User: What is the target, and where does the antibody sit on it?

Target sequence: MEAFFFGYQAFTAKADEMLERRGLSRVHQRIVFFIGRYPDLSVKELLDRLGVSKQALNMPLRQLTEMGLVQGVASPTDKRKRLLCLTPDGTSLEESLRREQVKLLQKAFAQAGEAAVDGWMAVNRALGDSRQA

Starting antibody Fv: VH: EVQLQESGPSLVKPSQTLSLTCSVTGDSSNTRFFSWIRKFPGNKLEYMGYIYNNEHTYYHPSLKSRISITRDTSKNQYYLQLNSVTTEDTATYYCASALLEVWGAGTTVTVSS VL: DIVLTQSPATLSVTPGDSVSLSCRASQSIDEELHWYQQKSHESPRLLIKYADELESGIPSRFSGSGSGTDFTLSINSVETEDFGMYFCQQAFNAPYTFGGGTKLEIK

Modelled complex:
Amino acid sequence: MEAFFFGYQAFTAKADEMLERRGLSRVHQRIVFFIGRYPDLSVKELLDRLGVSKQALNMPLRQLTEMGLVQGVASPTDKRKRLLCLTPDGTSLEESLRREQVKLLQKAFAQAGEAAVDGWMAVNRALGDSRQA
Amino acid sequence: EVQLQESGPSLVKPSQTLSLTCSVTGDSSNTRFFSWIRKFPGNKLEYMGYIYNNEHTYYHPSLKSRISITRDTSKNQYYLQLNSVTTEDTATYYCASALLEVWGAGTTVTVSS
Amino acid sequence: DIVLTQSPATLSVTPGDSVSLSCRASQSIDEELHWYQQKSHESPRLLIKYADELESGIPSRFSGSGSGTDFTLSINSVETEDFGMYFCQQAFNAPYTFGGGTKLEIK
């Protein structure tokens, strides 16, 4: 239990510092991650993937849009429907955050060894599957 | 791997419209937007703007009144139009992928009467 | 616009020397700084992304460091193919901007 807690703190620490310098938080990182991962995502689809209420999403999404990190465009098949995408600013931010987290994992993987990495993957997969079951 | 190739005229007269094409080949599945950049005589680089896969655009504020970036999804081509050119638009023009990871070979355009 | 100031403007070295090139930003850009090499009659080539990440296919003698406003590109034991122009570029805010370049030339 402690290892999982301290591992998560380490995993998020640098990204949190980078976000905080811009007045952003982890929810903003999750938003830009999913928008970057899934091109042409509607607000409804974003809500579904985040697993949050529309109320919890509205302010963070507006902040990202006003900062020029996220943009909405009319759907080519339904002009009343808005699709979300990252601007190049938003793409650069999302990649920089994710790369810091990857660097931390790579260092931990090198120190722990291949067998530990395989075990870590298996444990996390099992946790993820139980959440969906 | 993505490959980019610019094409268009090498000489344009002042007040005309400069039109360039960027042809994209290879694996572009991870590329969400394409950019135009130009390099002036004297090695000064200027980012001109981008077009996203959904055709949303951004233009440098100094060019906004006379630039247009468009695409043809069926041809995997991206286009730059720059209206009302002057000799100050003489440069080598590049297209580039995403956050400028891959650049085309460039095409030199001279604006001269 | 975010101004990037590169120094020195020209760096004359002998192959085998180790060198450092400076890029300074007019405001914090976190780690969103990239380095490019451009040789005569070629297009720019990405060397380092996000201040310190070596691009695939770039020799390990290249490295980058820095964050915020002060960034460095280092070349350990310069080779003859390394001579040319080096540019930094910020990806923090549009319009993206480039430094004025450093020319690396043979002494």

Reply: The target is a MarR family transcriptional regulator from Pseudomonas. The site spans its helical stretch from Pro88 to Lys103, a helix bearing Arg21 and Arg22, and neighbouring strands and loops. Numbering is sequential along each chain, with no antibody scheme applied. The structures, and whether binding rises or falls, are computed predictions that no measurement has confirmed.

User: What happens with phenylalanine in place of heavy Leu99 and valine in place of light Asp30?

Reply: Leu99 rests against target Pro88 and Thr91, while Asp30 forms salt bridges with target Arg21 and Arg22. Predicted binding is far weaker, so the starting design remains the current lead. No reliable pose emerges, leaving crowding and lost charge pairing as possible causes only.

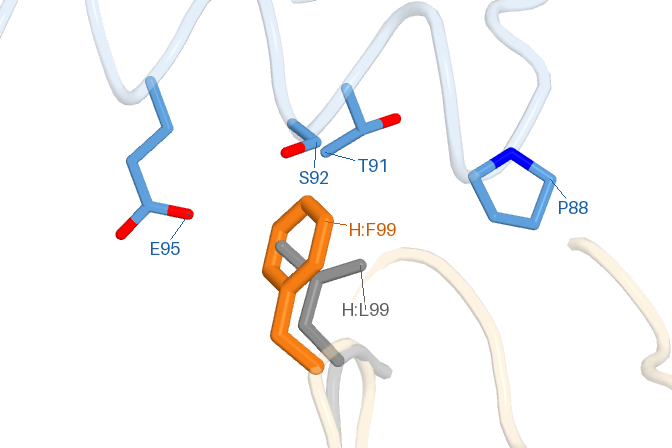
Phenylalanine (orange) in place of heavy Leu99 (gray), with target Pro88 and Thr91 in blue. Dashes in these pictures mark polar contacts in a single prediction; the text follows the consensus of the predictions, so the two can differ.

User: And tyrosine in place of heavy Phe33, with histidine in place of light Tyr50?

Reply: Phe33 touches target Pro88 and Thr91; Tyr50 lies along target Glu95, Ser96 and Arg99, hydrogen bonding to the glutamate. This variant is predicted to diminish binding. Both new side chains find hydrogen bonds, but the light chain loses the Glu32 salt bridge to target Arg22 and a backbone bond to target Ser92, which may outweigh them.

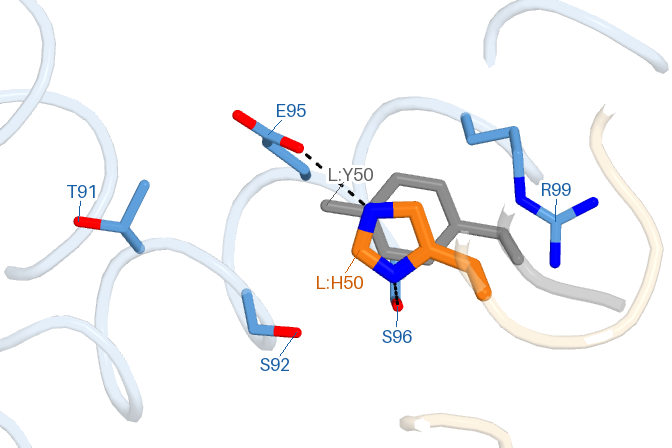
Histidine in place of light Tyr50, with target Glu95, Ser96 and Arg99.

User: What about asparagine in place of both heavy His56 and light Glu32?

Reply: His56 contacts target Gln71 and Val73; Glu32 pairs with target Arg22 and bonds to Ser92. Predicted affinity is higher, making this the current lead. Asn56 bonds to target Gln71 and the Gly72 backbone, while Asn32 only grazes the target. A compact amide may suit that strand, though neither mutation is isolated.

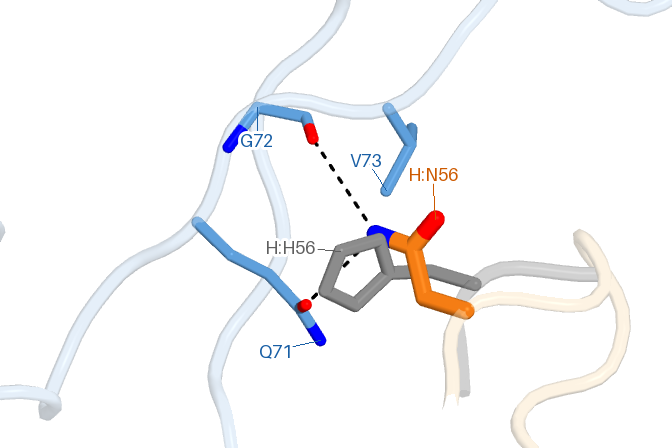
Asparagine in place of heavy His56, with target Gln71, Gly72 and Val73.

User: How about isoleucine in place of heavy Leu99 and glutamine in place of light Glu53?

Reply: Leu99 sits against target Pro88 and Thr91, and Glu53 forms a salt bridge with target Arg99. The pair is predicted to be harmful. Ile99 hardly reaches the target, and Gln53 touches the arginine without pairing charges. Either altered branching or the missing charge could be responsible.

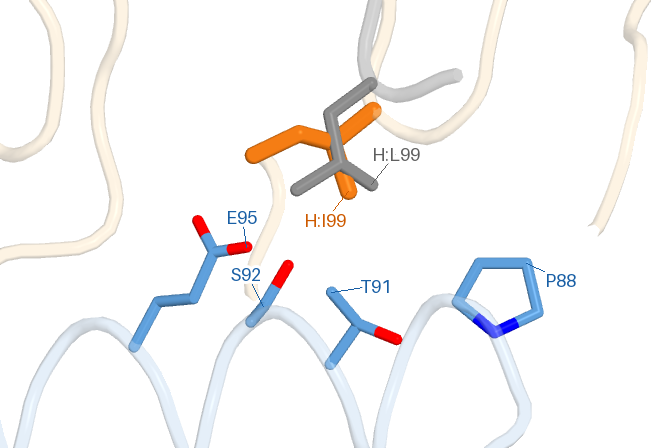
Isoleucine in place of heavy Leu99, with target Pro88, Thr91 and Glu95.

User: What if glutamine in place of light Glu53 comes with asparagine in place of heavy Arg32?

Reply: Glu53 pairs with target Arg99, and Arg32 leans on target Pro39. Predicted affinity is lower. The shorter Asn32 makes no lasting contact, and the salt bridge disappears again, suggesting that the acid matters without proving it.

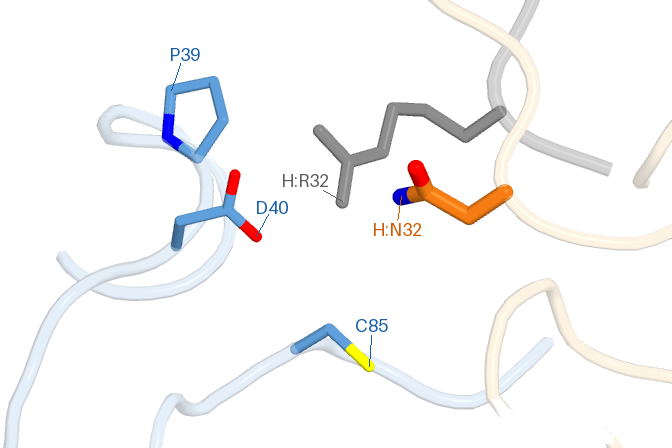
Asparagine in place of heavy Arg32, with target Pro39 and Asp40.

User: And methionine in place of heavy Leu99, with lysine in place of light Asn32?

Reply: Leu99 meets target Pro88 and Thr91; Asn32 brushes target Arg22, Ser92 and Ser96. This variant is inferior by the score. Met99 preserves the packing and Lys32 bonds to target Ser96, but the lysine's charge lands near target Arg22, so repulsion is a plausible cause.

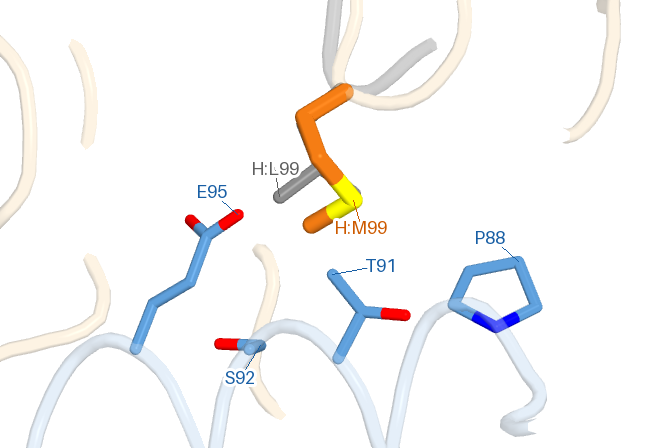
Methionine in place of heavy Leu99, with target Pro88, Thr91 and Ser92.

User: What comes of isoleucine in place of heavy Tyr50 and glycine in place of light Tyr96?

Reply: Both tyrosines press on target Pro88, and Tyr96 also hydrogen bonds to target Asp89. The mutations are predicted to diminish binding greatly. There is no trustworthy pose to inspect, but removing the rings probably dismantles the pocket around the proline.

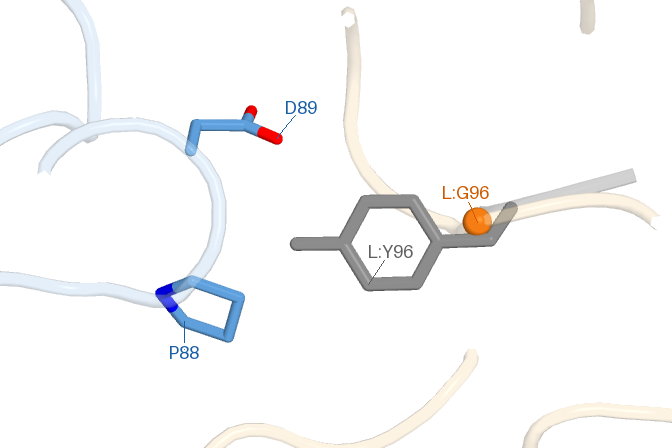
Glycine in place of light Tyr96, with target Pro88 and Asp89.

User: And phenylalanine in place of heavy Tyr50, with leucine in place of light Tyr96?

Reply: These are the same tyrosines at target Pro88 and Asp89. Predicted binding is weaker than for the current lead. Both replacements still touch the proline, but leucine cannot hydrogen bond to the aspartate, and light Asp52 loses its salt bridge to target Lys103. Nonpolar packing alone seems insufficient here.

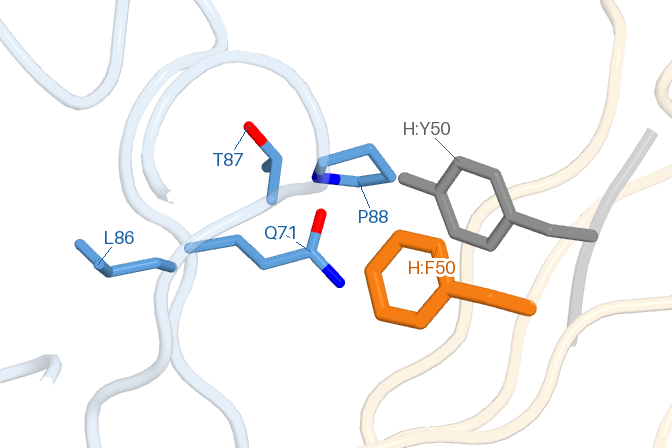
Phenylalanine in place of heavy Tyr50, with target Thr87 and Pro88.

User: What about isoleucine in place of light Glu31 and leucine in place of light Ala91?

Reply: Glu31 pairs with target Lys14 but lies near target Glu100; Ala91 bonds through its backbone to target Ser92. The variant is predicted to boost binding and becomes the current lead. Ile31 settles against target Ser96 and Glu100, Leu91 keeps the backbone bond, and light Asn32 gains a bond to target Ser96. Trading repulsion for packing probably contributes.

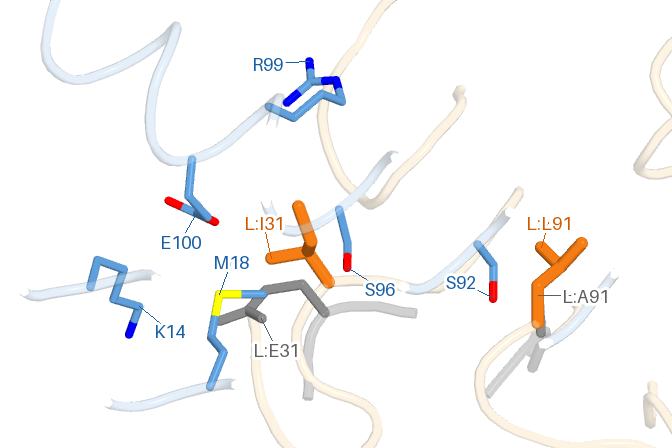
Isoleucine in place of light Glu31 and leucine in place of light Ala91, with target Ser92, Ser96 and Glu100.

User: What happens with histidine in place of heavy Asn56 and glutamate in place of light Asn32?

Reply: Asn56 bonds to target Gln71 and Gly72, and Asn32 to target Ser96. Predicted affinity is lower. The salt bridge to target Arg22 returns, but the asparagines' bonds to Gly72 and Ser96 go, suggesting that these neutral contacts are together worth more.

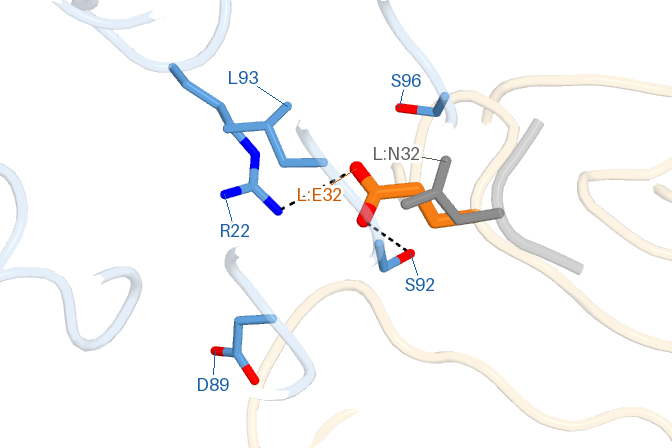
Glutamate in place of light Asn32, with target Arg22, Ser92 and Ser96.

User: And leucine in place of heavy Phe34, with arginine in place of heavy Asn54?

Reply: Neither residue touches the target steadily in the current lead. The mutations are predicted to be harmless, with no clear gain, and are not kept. Their replacements make no lasting contact either, which likely explains it.

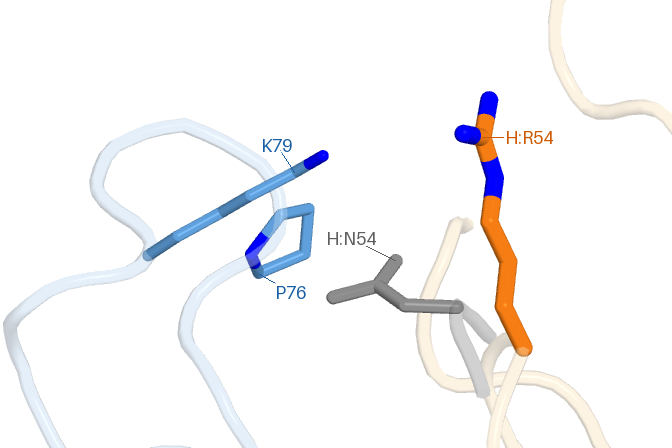
Arginine in place of heavy Asn54, with target Pro76 and Lys79.

User: How about histidine in place of heavy Asn56 and glutamate in place of light Ile31?

Reply: Asn56 bonds to target Gln71 and Gly72, while Ile31 lies against target Ser96 and Glu100. Predicted binding is much weaker. His56 merely rests on target Gln71, and Glu31 regains target Lys14 but gives up the packing. That salt bridge apparently cannot repay the combined losses.

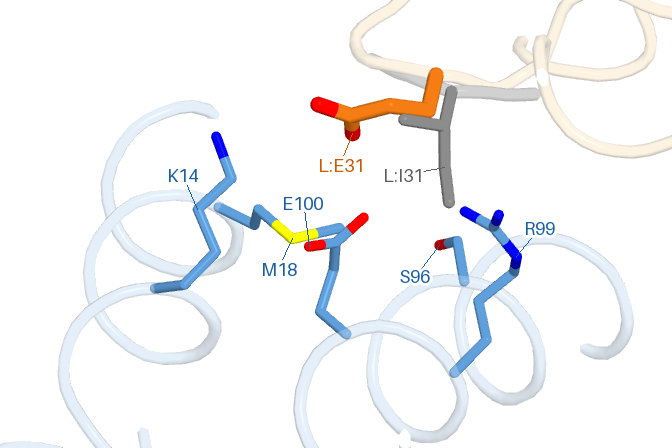
Glutamate in place of light Ile31, with target Lys14, Ser96 and Glu100.

User: What of histidine in place of heavy Tyr52 and proline in place of light Tyr50?

Reply: Tyr52 bonds to target Asp40 and touches Cys85; Tyr50 covers the target helix and bonds to its Glu95. The variant is inferior by the score. His52 retains only the cysteine contact, Pro50 scarcely meets the helix, and the pose shifts, costing light Ile31 its packing. Losing the broad ring may unseat the light chain.

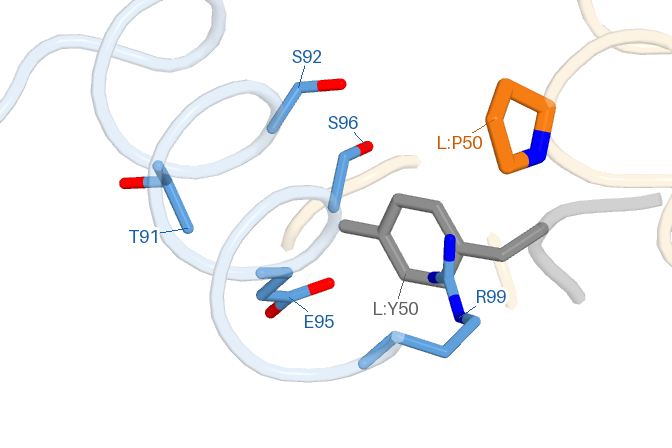
Proline in place of light Tyr50, with target Glu95, Ser96 and Arg99.

User: And leucine in place of heavy Phe34, with tryptophan in place of light Tyr96?

Reply: Phe34 has no stable target contact; Tyr96 touches target Pro88 and bonds to Asp89. The pair is predicted to be helpful and gives the new current lead. Trp96 still packs against the proline and bonds to the aspartate, while Leu34 stays off the target. Since Leu34 also appears in the neutral variant, the larger ring is the likelier contributor.

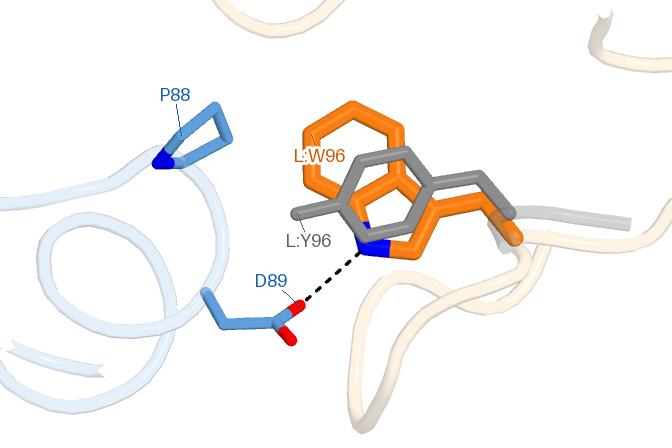
Tryptophan in place of light Tyr96, with target Pro88 and Asp89.

User: Which design is best overall?

Reply: It is the current lead: VH: EVQLQESGPSLVKPSQTLSLTCSVTGDSSNTRFLSWIRKFPGNKLEYMGYIYNNENTYYHPSLKSRISITRDTSKNQYYLQLNSVTTEDTATYYCASALLEVWGAGTTVTVSS VL: DIVLTQSPATLSVTPGDSVSLSCRASQSIDINLHWYQQKSHESPRLLIKYADELESGIPSRFSGSGSGTDFTLSINSVETEDFGMYFCQQLFNAPWTFGGGTKLEIK

It carries heavy Leu34 and Asn56 with light Ile31, Asn32, Leu91 and Trp96. Predicted binding is far stronger than at the start, and the interface is modelled with confidence.

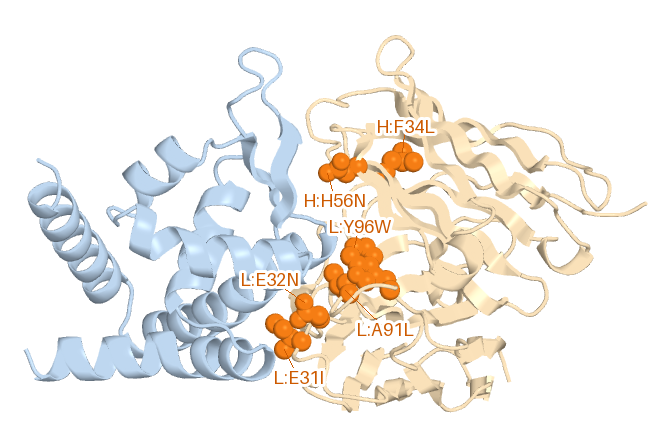
The whole final complex, with the target pale blue, the binder pale orange and side chains that differ from the start as orange spheres.

User: What does this target want from a binder?

Reply: The predictions favor enclosing target Pro88 with aromatic heavy Phe33 and Tyr50, aliphatic heavy Leu99, and a ring at light 96 that can hydrogen bond to target Asp89. Along the helix, they favor broad light Tyr50, nonpolar light Ile31 and neutral light Asn32; by the strand, a small amide at heavy 56. Acids fit at light 30, facing target Arg21, and at light 52 and 53, facing target Arg99 and Lys103.

They disfavor stripping out the central rings, or placing like charges beside target Arg22 or Glu100. Because the mutations come in pairs, each single-position preference remains an inference.